The starting design is an antibody Fv that sits against a largely helical face of a DUF1858 domain-containing protein from Syntrophotalea.

Target sequence: MKKHIINGEMKIWDVIQDYPETYGIFRQFGYPDIRKGDTAVTSHFMKLRTAAHAYHIDLDKLLEALNDAIAGHDRGACATRH

Starting design: VH: QVQLQESGPGLVAPSQSLSITCTVSGFSLSSSTVNWVRQPPGKGLEWLGMITSYGLTAYNSALKSRLSISKDNSKSQVFLKMNSLHTDDTARYYCARLTPDDFNYWGQGTTVTVSS VL: DIVLTQSPASLSASVGETVTITCRASGNIRGFIAWYQQKQGKSPQLLVYYTSNLADGVPSRFSGSGSGTQYSLKINSLQPDDFGSYYCQHFISSPFTFGGGTKLEIK

Backbone model:
Amino acid sequence: MKKHIINGEMKIWDVIQDYPETYGIFRQFGYPDIRKGDTAVTSHFMKLRTAAHAYHIDLDKLLEALNDAIAGHDRGACATRH
Amino acid sequence: QVQLQESGPGLVAPSQSLSITCTVSGFSLSSSTVNWVRQPPGKGLEWLGMITSYGLTAYNSALKSRLSISKDNSKSQVFLKMNSLHTDDTARYYCARLTPDDFNYWGQGTTVTVSS
Amino acid sequence: DIVLTQSPASLSASVGETVTITCRASGNIRGFIAWYQQKQGKSPQLLVYYTSNLADGVPSRFSGSGSGTQYSLKINSLQPDDFGSYYCQHFISSPFTFGGGTKLEIK
């Protein structure tokens, strides 16, 4: 099994800042719109695993969707670009 | 060994401004949120505000017009400023790393007395 | 703003008793609550985060529970060292307010 780049210990805001394409996936899974209102403040320090539990989201499915969404981010098949 | 330490003026006259510095170690301000909390003598804890890793600030609604929080990541310092002091602002002031889903750390606090 | 109503405001109990402190939120806080103990003259200390997780070093006689708008801190088999004040705090949305506190006195 390959290690996912995005994991449950990461903060929501950091994930979206690093991977803007993930924004819509949080909404699809039922997390509130983090670009708007007071939830933007909370998302700066809320872990994915905590958010999933709090909003009754399946963490494993969320992580799979997030990591699938960024698969095209490395078009060079996991090239060593950083 | 996460540490936070407050440094303030001790005694301040009414109508003046309060400035308190929080110096942190054991973690980076570029990756953490710092909160300010105060406690008047014999009373409960009152959340004042915070500054996030990216510099977003939020404030206590009743005090918002008098508060300003800023930071210097390179010096590991967070600053609280409160204008137009009243005697009711006498309290112990804390900086703290507070989060809903992990361990929290508090400074020792610094006492500020507002008196003429 | 979410208001946390903490009760009771004060409580006296004997060593060995079990006590429960409650924190009621004015809106759903989805488990984003922490509990603190503060001894006289000291900084607050984390007891419980995210409803029911004990902070490192906290005795297992402390437990947190709740959901939605209703949350509790339970202290089994009170010890003399448990004397002090207890506060809840929420993190669902800014401002991140505290409850009014509970002063626990040991007989």
């Amino acid at each position: 099994m390959k290690k996912h780049i995005i994991n449950g210990e990461m903060k929501i805001w950091d994930v979206i800042q690093d991977y803007p394409e993930t924004y819509g996936i949080f909404r699809q899974f039922g997390y509130p719109d983090i670009r708007k209102g007071d939830t933007a403040v909370t998302s700066h320090f809320m872990k994915l695993r905590t958010a999933a539990h709090a909003y009754h989201i399946d963490l494993d499915k969320l992580l799979e969707a997030l990591n699938d969404a960024i698969a095209g981010h490395d078009r060079g098949a996991c090239a060593t670009r950083h | 060994q996460v540490q936070l330490q407050e440094s303030g003026p001790g005694l301040v006259a009414p109508s003046q401004s309060l400035s308190i510095t929080c110096t942190v170690s054991g973690f980076s301000l570029s990756s953490s949120t710092v909160n300010w909390v105060r406690q008047p003598p014999g009373k409960g804890l009152e959340w004042l505000g915070m500054i996030t890793s990216y510099g977003l600030t939020a404030y206590n609604s009743a005090l918002k017009s008098r508060l300003s929080i800023s930071k210097d990541n390179s010096k590991s310092q967070v600053f609280l400023k409160m204008n137009s002091l009243h005697t009711d602002d006498t309290a112990r002031y804390y900086c703290a790393r507070l989060t809903p889903d992990d361990f929290n750390y508090w400074g020792q606090g610094t006492t500020v007395t507002v008196s003429s | 703003d979410i208001v946390l109503t903490q009760s009771p405001a004060s409580l006296s109990a004997s060593v060995g008793e079990t006590v429960t402190i409650t924190c009621r939120a004015s809106g759903n806080i989805r488990g984003f609550i922490a509990w603190y103990q503060q001894k006289q003259g000291k900084s607050p200390q984390l007891l419980v985060y995210y409803t029911s997780n004990l902070a490192d070093g906290v005795p297992s006689r402390f437990s947190g529970s709740g959901s939605g708008t209703q949350y509790s801190l339970k202290i089994n088999s009170l010890q003399p060292d448990d004397f002090g004040s207890y506060y809840c705090q929420h993190f669902i949305s800014s401002p991140f307010t505290f409850g009014g506190g509970t002063k626990l006195e040991i007989k």

Binder residues are marked HC (heavy chain) or LC (light chain), and unmarked residues belong to the target. Numbering is sequential along each chain. Every structure here, like every gain, loss or neutral effect, is computed rather than measured.

At the centre, HC Met50, HC Pro100, LC Phe91 and LC Phe96 gather around the target's Phe45. Beside them, HC Asp101 hydrogen-bonds to Thr50 and the Lys47 backbone, while HC Asp102 forms a salt bridge with Lys47. CDR-H2 reaches Trp13, Val41 and His44, and CDR-L1 and CDR-L2 cover Met46 and the helix from Thr50 to Tyr55. This design is the initial reference, and any mutant that improves on the reference replaces it.

HC Leu56 to Thr is predicted to be helpful. The leucine in CDR-H2 rests on Val41, whereas the smaller, more polar threonine only grazes His44. Nearby, HC Tyr54 gains contact with Gln17, so the benefit may come from how the loop settles. This mutant becomes the reference.

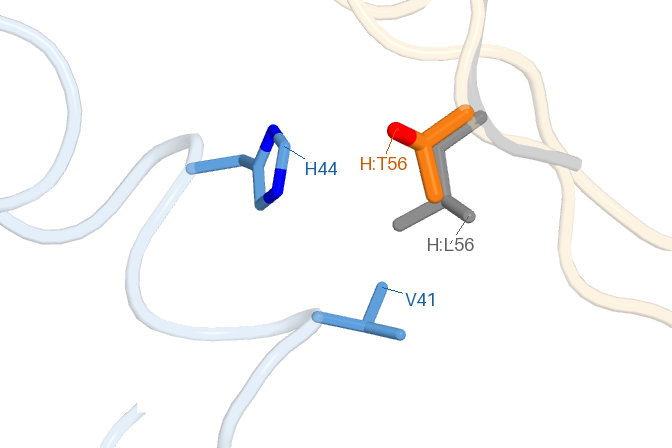
HC Leu56 to Thr near Val41 and His44, with the old side chain gray, the new one orange and target residues blue. Here and below, any dashes link polar atoms that lie close in one sampled model; the text follows the consensus of the predictions, so the two can differ.

With LC Phe91 to Val, the design is predicted to bind more weakly. The phenylalanine in CDR-L3 lies against Phe45, and its backbone hydrogen-bonds to Thr42. The mutant cannot be placed reliably, but a short, branched valine probably cannot replace the contact between the rings.

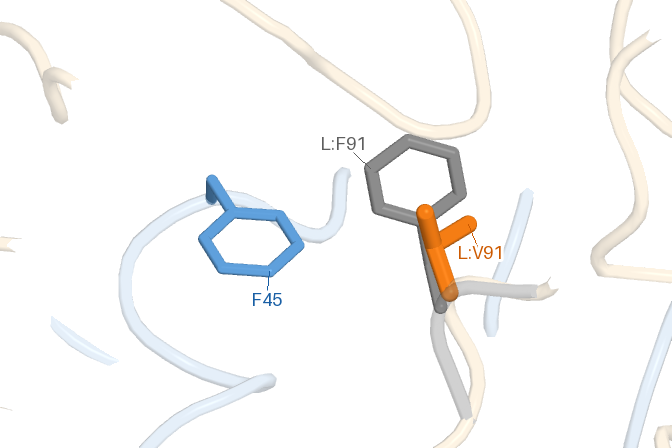
LC Phe91 to Val beside the target's Phe45.

HC Asp101 to Leu is predicted to be very harmful. This CDR-H3 aspartate both touches and hydrogen-bonds to Lys47 and Thr50. No dependable structure emerges for the mutant. Leucine has a similar shape but no side-chain oxygens, which suggests that shape alone is not enough here.

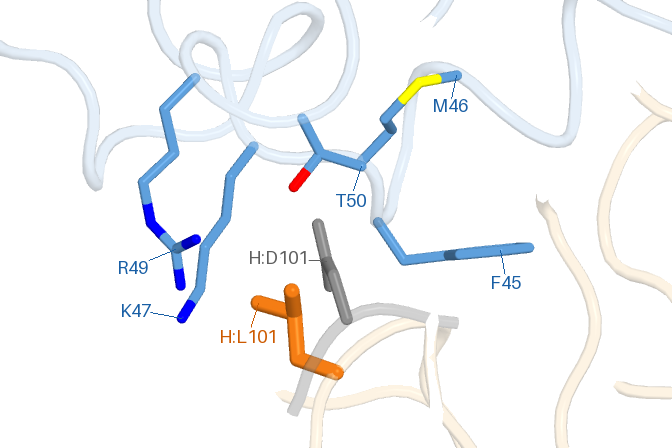
HC Asp101 to Leu, overlaid on the reference pose, with Lys47, Arg49 and Thr50.

A mutant combining HC Thr52 to Ser, HC Asp101 to Asn, HC Asp102 to Leu and LC Ser94 to Asp is predicted to bind far worse. In the reference, HC Thr52 meets His44, LC Ser94 skims Asp38, and both aspartates engage Lys47. The new arrangement is uncertain. Removing negative charge beside Lys47 and adding it near Asp38 could both hurt, but the effects cannot be separated.

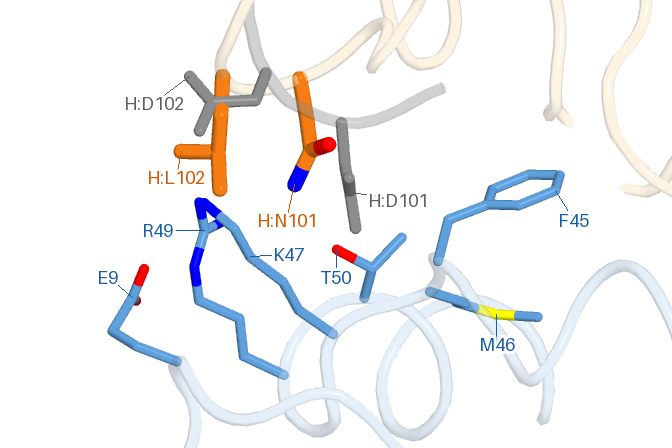
HC Asp101 to Asn and HC Asp102 to Leu, overlaid on the reference pose near Lys47 and Thr50.

HC Asp101 to Ile gives a mutant predicted to bind much more weakly. Its position on the target is unresolved. Like leucine, isoleucine offers only hydrocarbon to Thr50 and the Lys47 backbone, which probably leaves their polar groups without a partner.

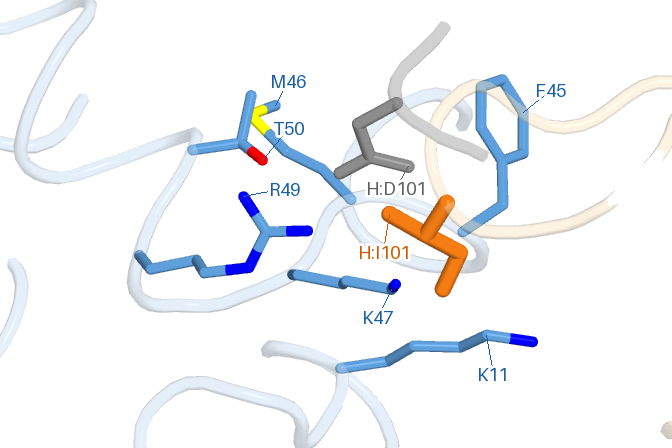
HC Asp101 to Ile, superimposed on the reference pose beside Lys47 and Thr50.

LC Ser93 to His is predicted to be harmless, with no clear gain. Either side chain lies against Asp38, although the mutant loses the backbone hydrogen bond from LC Phe91 to Thr42. There seems to be room for histidine but little use for it, and the reference stays.

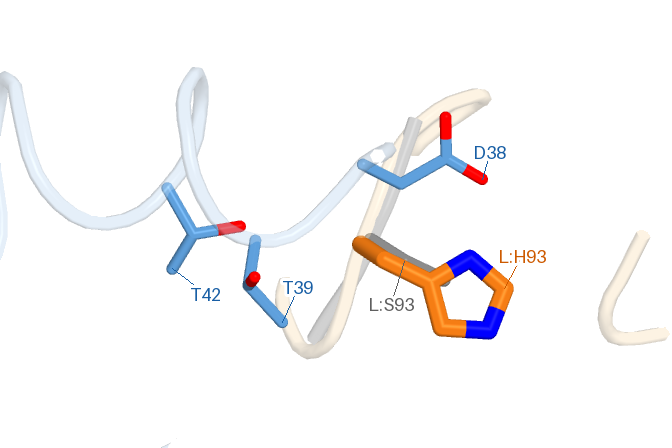
LC Ser93 to His with Asp38, Thr39 and Thr42.

After LC Phe32 to Leu, the design is predicted to bind much more tightly. The CDR-L1 phenylalanine touches Met46, Thr50, Ala54 and Tyr55, while leucine keeps only Met46 and Ala54. Elsewhere, HC Thr52 gains a hydrogen bond to His44, HC Thr56 settles against that histidine, and LC Arg30 gains packing on Ala54. A smaller side chain that remains hydrophobic may let the whole Fv seat better. The change is carried forward.

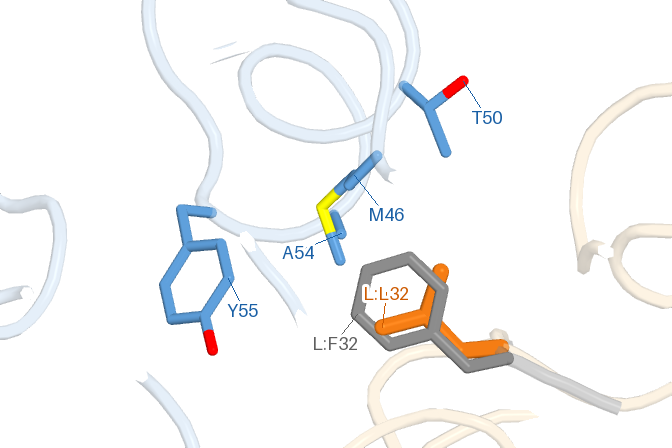
LC Phe32 to Leu among Met46, Thr50, Ala54 and Tyr55.

HC Asp101 to Glu is predicted to be harmful. Glutamate keeps the charge and the hydrogen bonds to Thr50 and the Lys47 backbone, but no longer packs against Thr50. HC Asp102 switches its salt bridge from Lys47 to Lys11, HC Thr99 replaces HC Pro100 against Phe45, and HC Ser31 loses its bond to Lys11. The extra methylene apparently shifts the loop, so length seems to matter too.

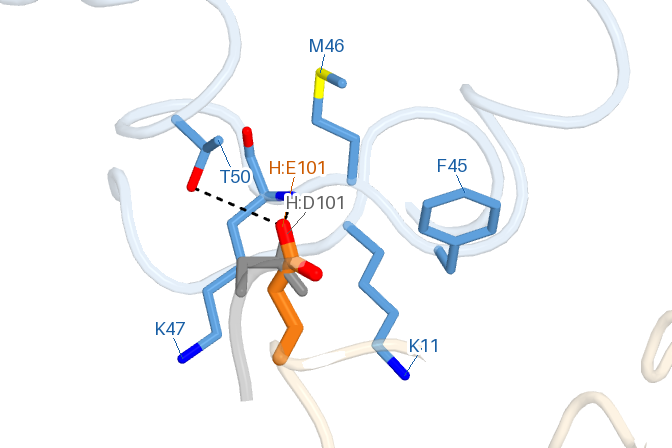
HC Asp101 to Glu near Lys11, Phe45, Lys47 and Thr50, with the reference laid onto the mutant's pose.

Together, HC Ser31 to Glu, HC Thr56 to Ile, HC Asn104 to Asp and LC Phe91 to Leu are predicted to be very harmful. HC Glu31 lacks the serine's backbone bond to Lys11, HC Ile56 still meets His44, and HC 104 has no lasting contact either way. LC Leu91 leaves Phe45 and only brushes Thr42. The HC Thr52 hydrogen bond and HC Asp102 salt bridge also disappear. Losing the aromatic ring is a plausible cause, given the valine mutant, but is not isolated here.

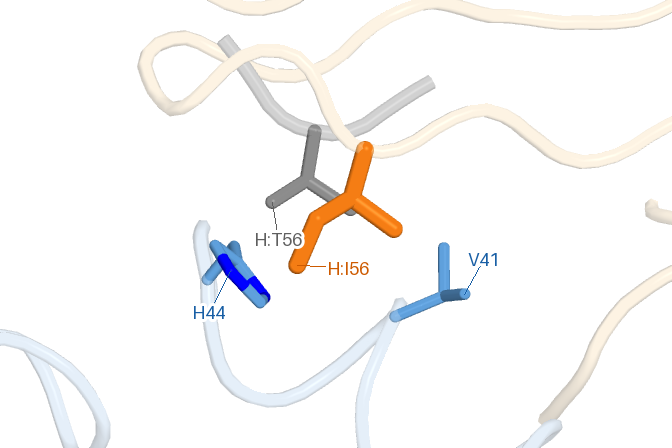
HC Thr56 to Ile with Val41 and His44.

HC Asp101 to Leu, now made in the reference carrying LC Leu32, is again predicted to bind far worse. Once more there is no trustworthy pose. The improved light chain apparently cannot compensate for removing the aspartate from Lys47 and Thr50.

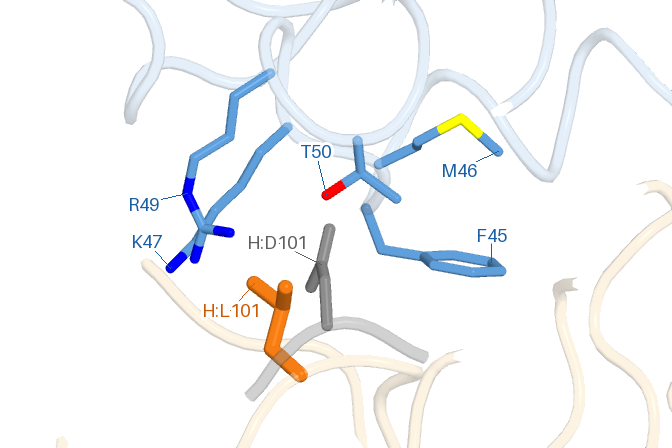
HC Asp101 to Leu, placed on the reference pose with Phe45, Lys47 and Thr50.

The mutant with LC Arg30 to Glu, LC Leu32 to Phe, LC Phe91 to His and LC Ser93 to Tyr is predicted to bind much more weakly. Its contacts cannot be read with confidence. It replaces the arginine that bonds to the Ala54 backbone, undoes the helpful leucine, puts a more polar ring by Phe45 and adds bulk at Asp38. Any of these could contribute.

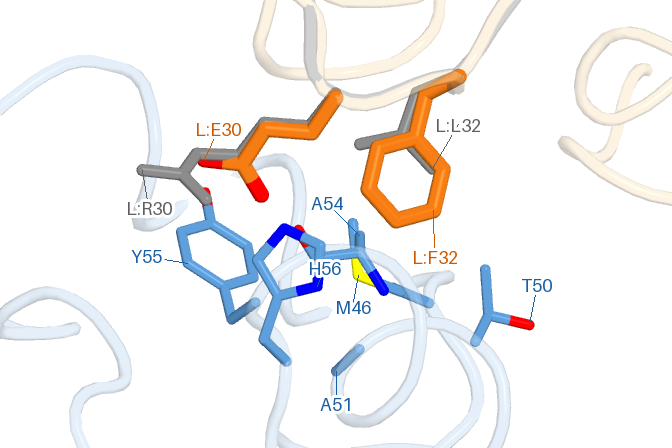
LC Leu32 to Phe and LC Arg30 to Glu, overlaid on the reference pose near Met46, Ala54 and Tyr55.

On its own, HC Ser31 to Glu is predicted to be neutral. This CDR-H1 position bonds to Lys11 through its backbone before and after, which may explain why the side chain matters little. The reference is unchanged.

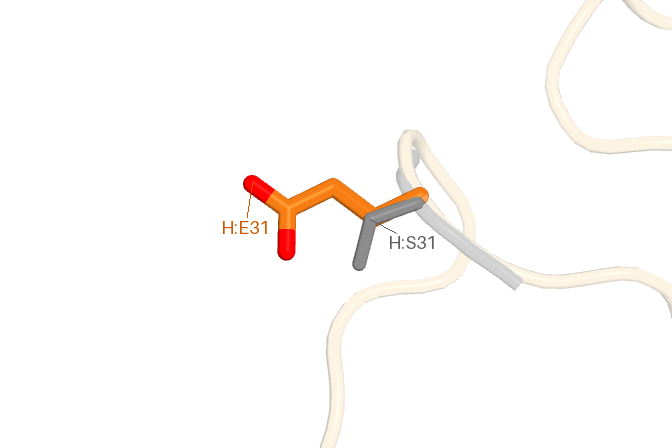
HC Ser31 to Glu, with no target residue close enough to be drawn.

Combining HC Tyr54 to Arg, LC Arg30 to Lys, LC Leu32 to Ser and LC Tyr50 to Phe is predicted to be severely harmful. In the reference, HC Tyr54 rests on Trp13 and Gln17 and hydrogen-bonds to Asp14, while the light-chain residues all engage Ala54. The mutant has no reliable placement. Poorer hydrophobic packing at Trp13 or Met46 is possible, though no single change can be blamed.

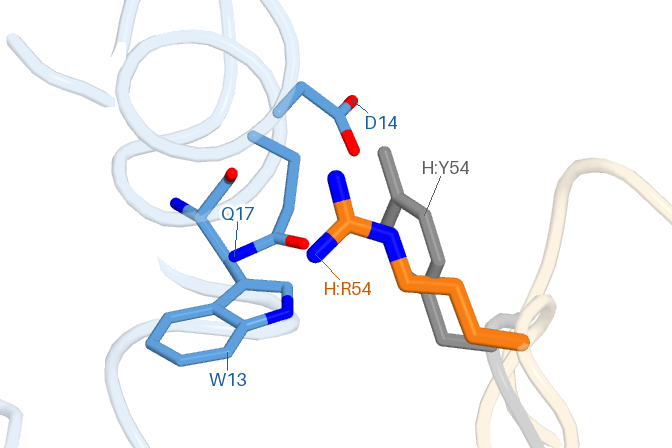
HC Tyr54 to Arg, superimposed on the reference pose with Trp13, Asp14 and Gln17.

With HC Ala58 to Ser, predicted binding stays about the same. The CDR-H2 alanine touches Val41 and the serine hardly does, but HC Met50 regains contact with that valine, perhaps balancing the loss. The change is not kept.

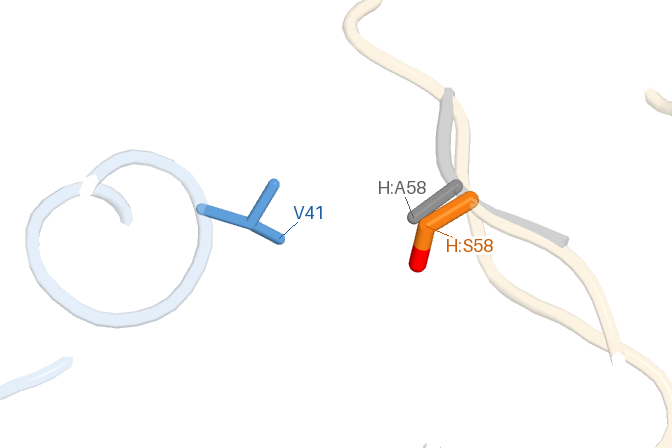
HC Ala58 to Ser beside Val41.

LC Phe91 to Arg is predicted to bind far worse. The mutant's pose is uncertain, but the change puts a flexible, charged side chain where a ring meets Phe45. Burying that charge among hydrophobic residues is likely to be costly.

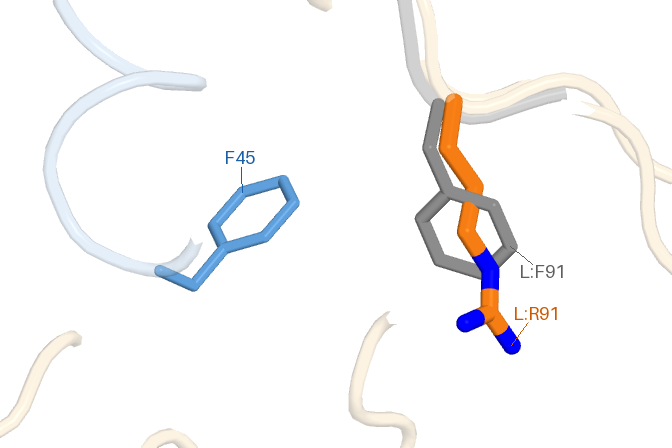
LC Phe91 to Arg, overlaid on the reference pose beside Phe45.

A mutant carrying HC Ser31 to Glu, HC Thr57 to Ile, HC Asn104 to Asp and LC Tyr50 to Ala is predicted to bind better. HC Glu31 keeps the backbone bond to Lys11, and HC 57 and HC 104 have no persistent target contact before or after. LC Ala50 gives up the tyrosine's contacts with His53 and Ala54. Also lost are HC Ala58 against Val41 and the LC Ile92 backbone bond to Thr42. In exchange, HC Tyr54 reaches His44, HC Pro100 reaches Thr50, and LC Phe96 reaches Thr42. The Fv may be reseating, but the contacts do not clearly explain the gain, and no single change earns the credit. All four enter the reference.

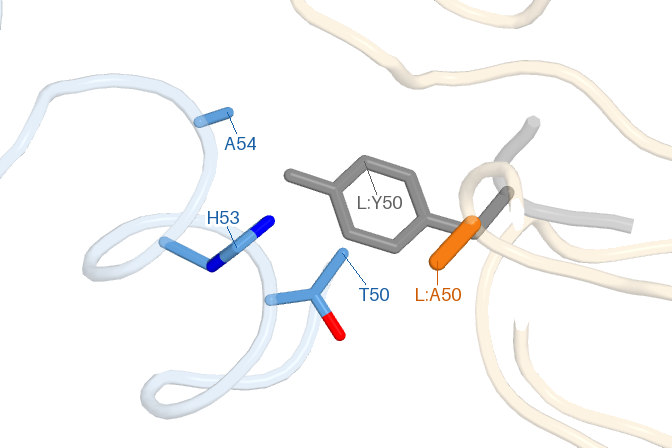
LC Tyr50 to Ala with Thr50, His53 and Ala54.

This design is the best overall and is predicted to bind far better than the start. It carries HC Ser31 to Glu, HC Leu56 to Thr, HC Thr57 to Ile, HC Asn104 to Asp, LC Phe32 to Leu and LC Tyr50 to Ala.

Final design: VH: QVQLQESGPGLVAPSQSLSITCTVSGFSLSESTVNWVRQPPGKGLEWLGMITSYGTIAYNSALKSRLSISKDNSKSQVFLKMNSLHTDDTARYYCARLTPDDFDYWGQGTTVTVSS VL: DIVLTQSPASLSASVGETVTITCRASGNIRGLIAWYQQKQGKSPQLLVYATSNLADGVPSRFSGSGSGTQYSLKINSLQPDDFGSYYCQHFISSPFTFGGGTKLEIK

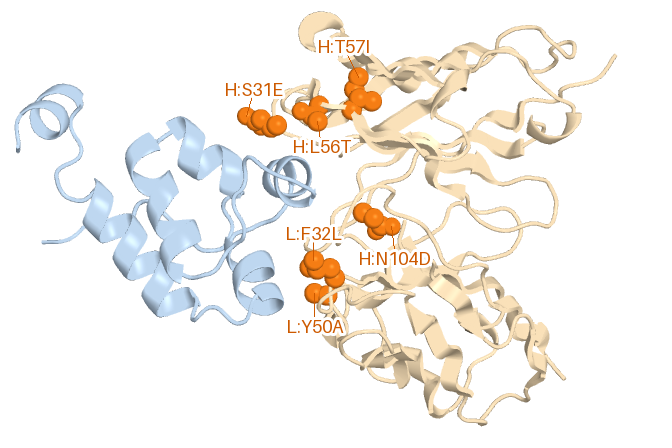
The whole final complex, with the target pale blue, the binder pale orange and side chains that differ from the start as orange spheres.

Against this target, the predictions favor a hydrophobic cluster around Phe45, built from LC Phe91, LC Phe96, HC Met50 and HC Pro100, next to a short acidic side chain at HC 101 that bonds to Lys47 and Thr50. On the flanks they prefer leucine at LC 32, against Met46 and Ala54, and threonine at HC 56, near His44. The best design also retains HC Asp102 at Lys47, HC Thr52 at His44, HC Tyr54 at Trp13 and LC Arg30 at Ala54, although these are varied only in combinations. HC 31, HC 58 and LC 93 tolerate the single changes tried, and LC Tyr50 is dispensable in at least one setting. Above all, the predictions argue against making HC Asp101 hydrophobic or longer, and against trading LC Phe91 for an aliphatic or charged residue.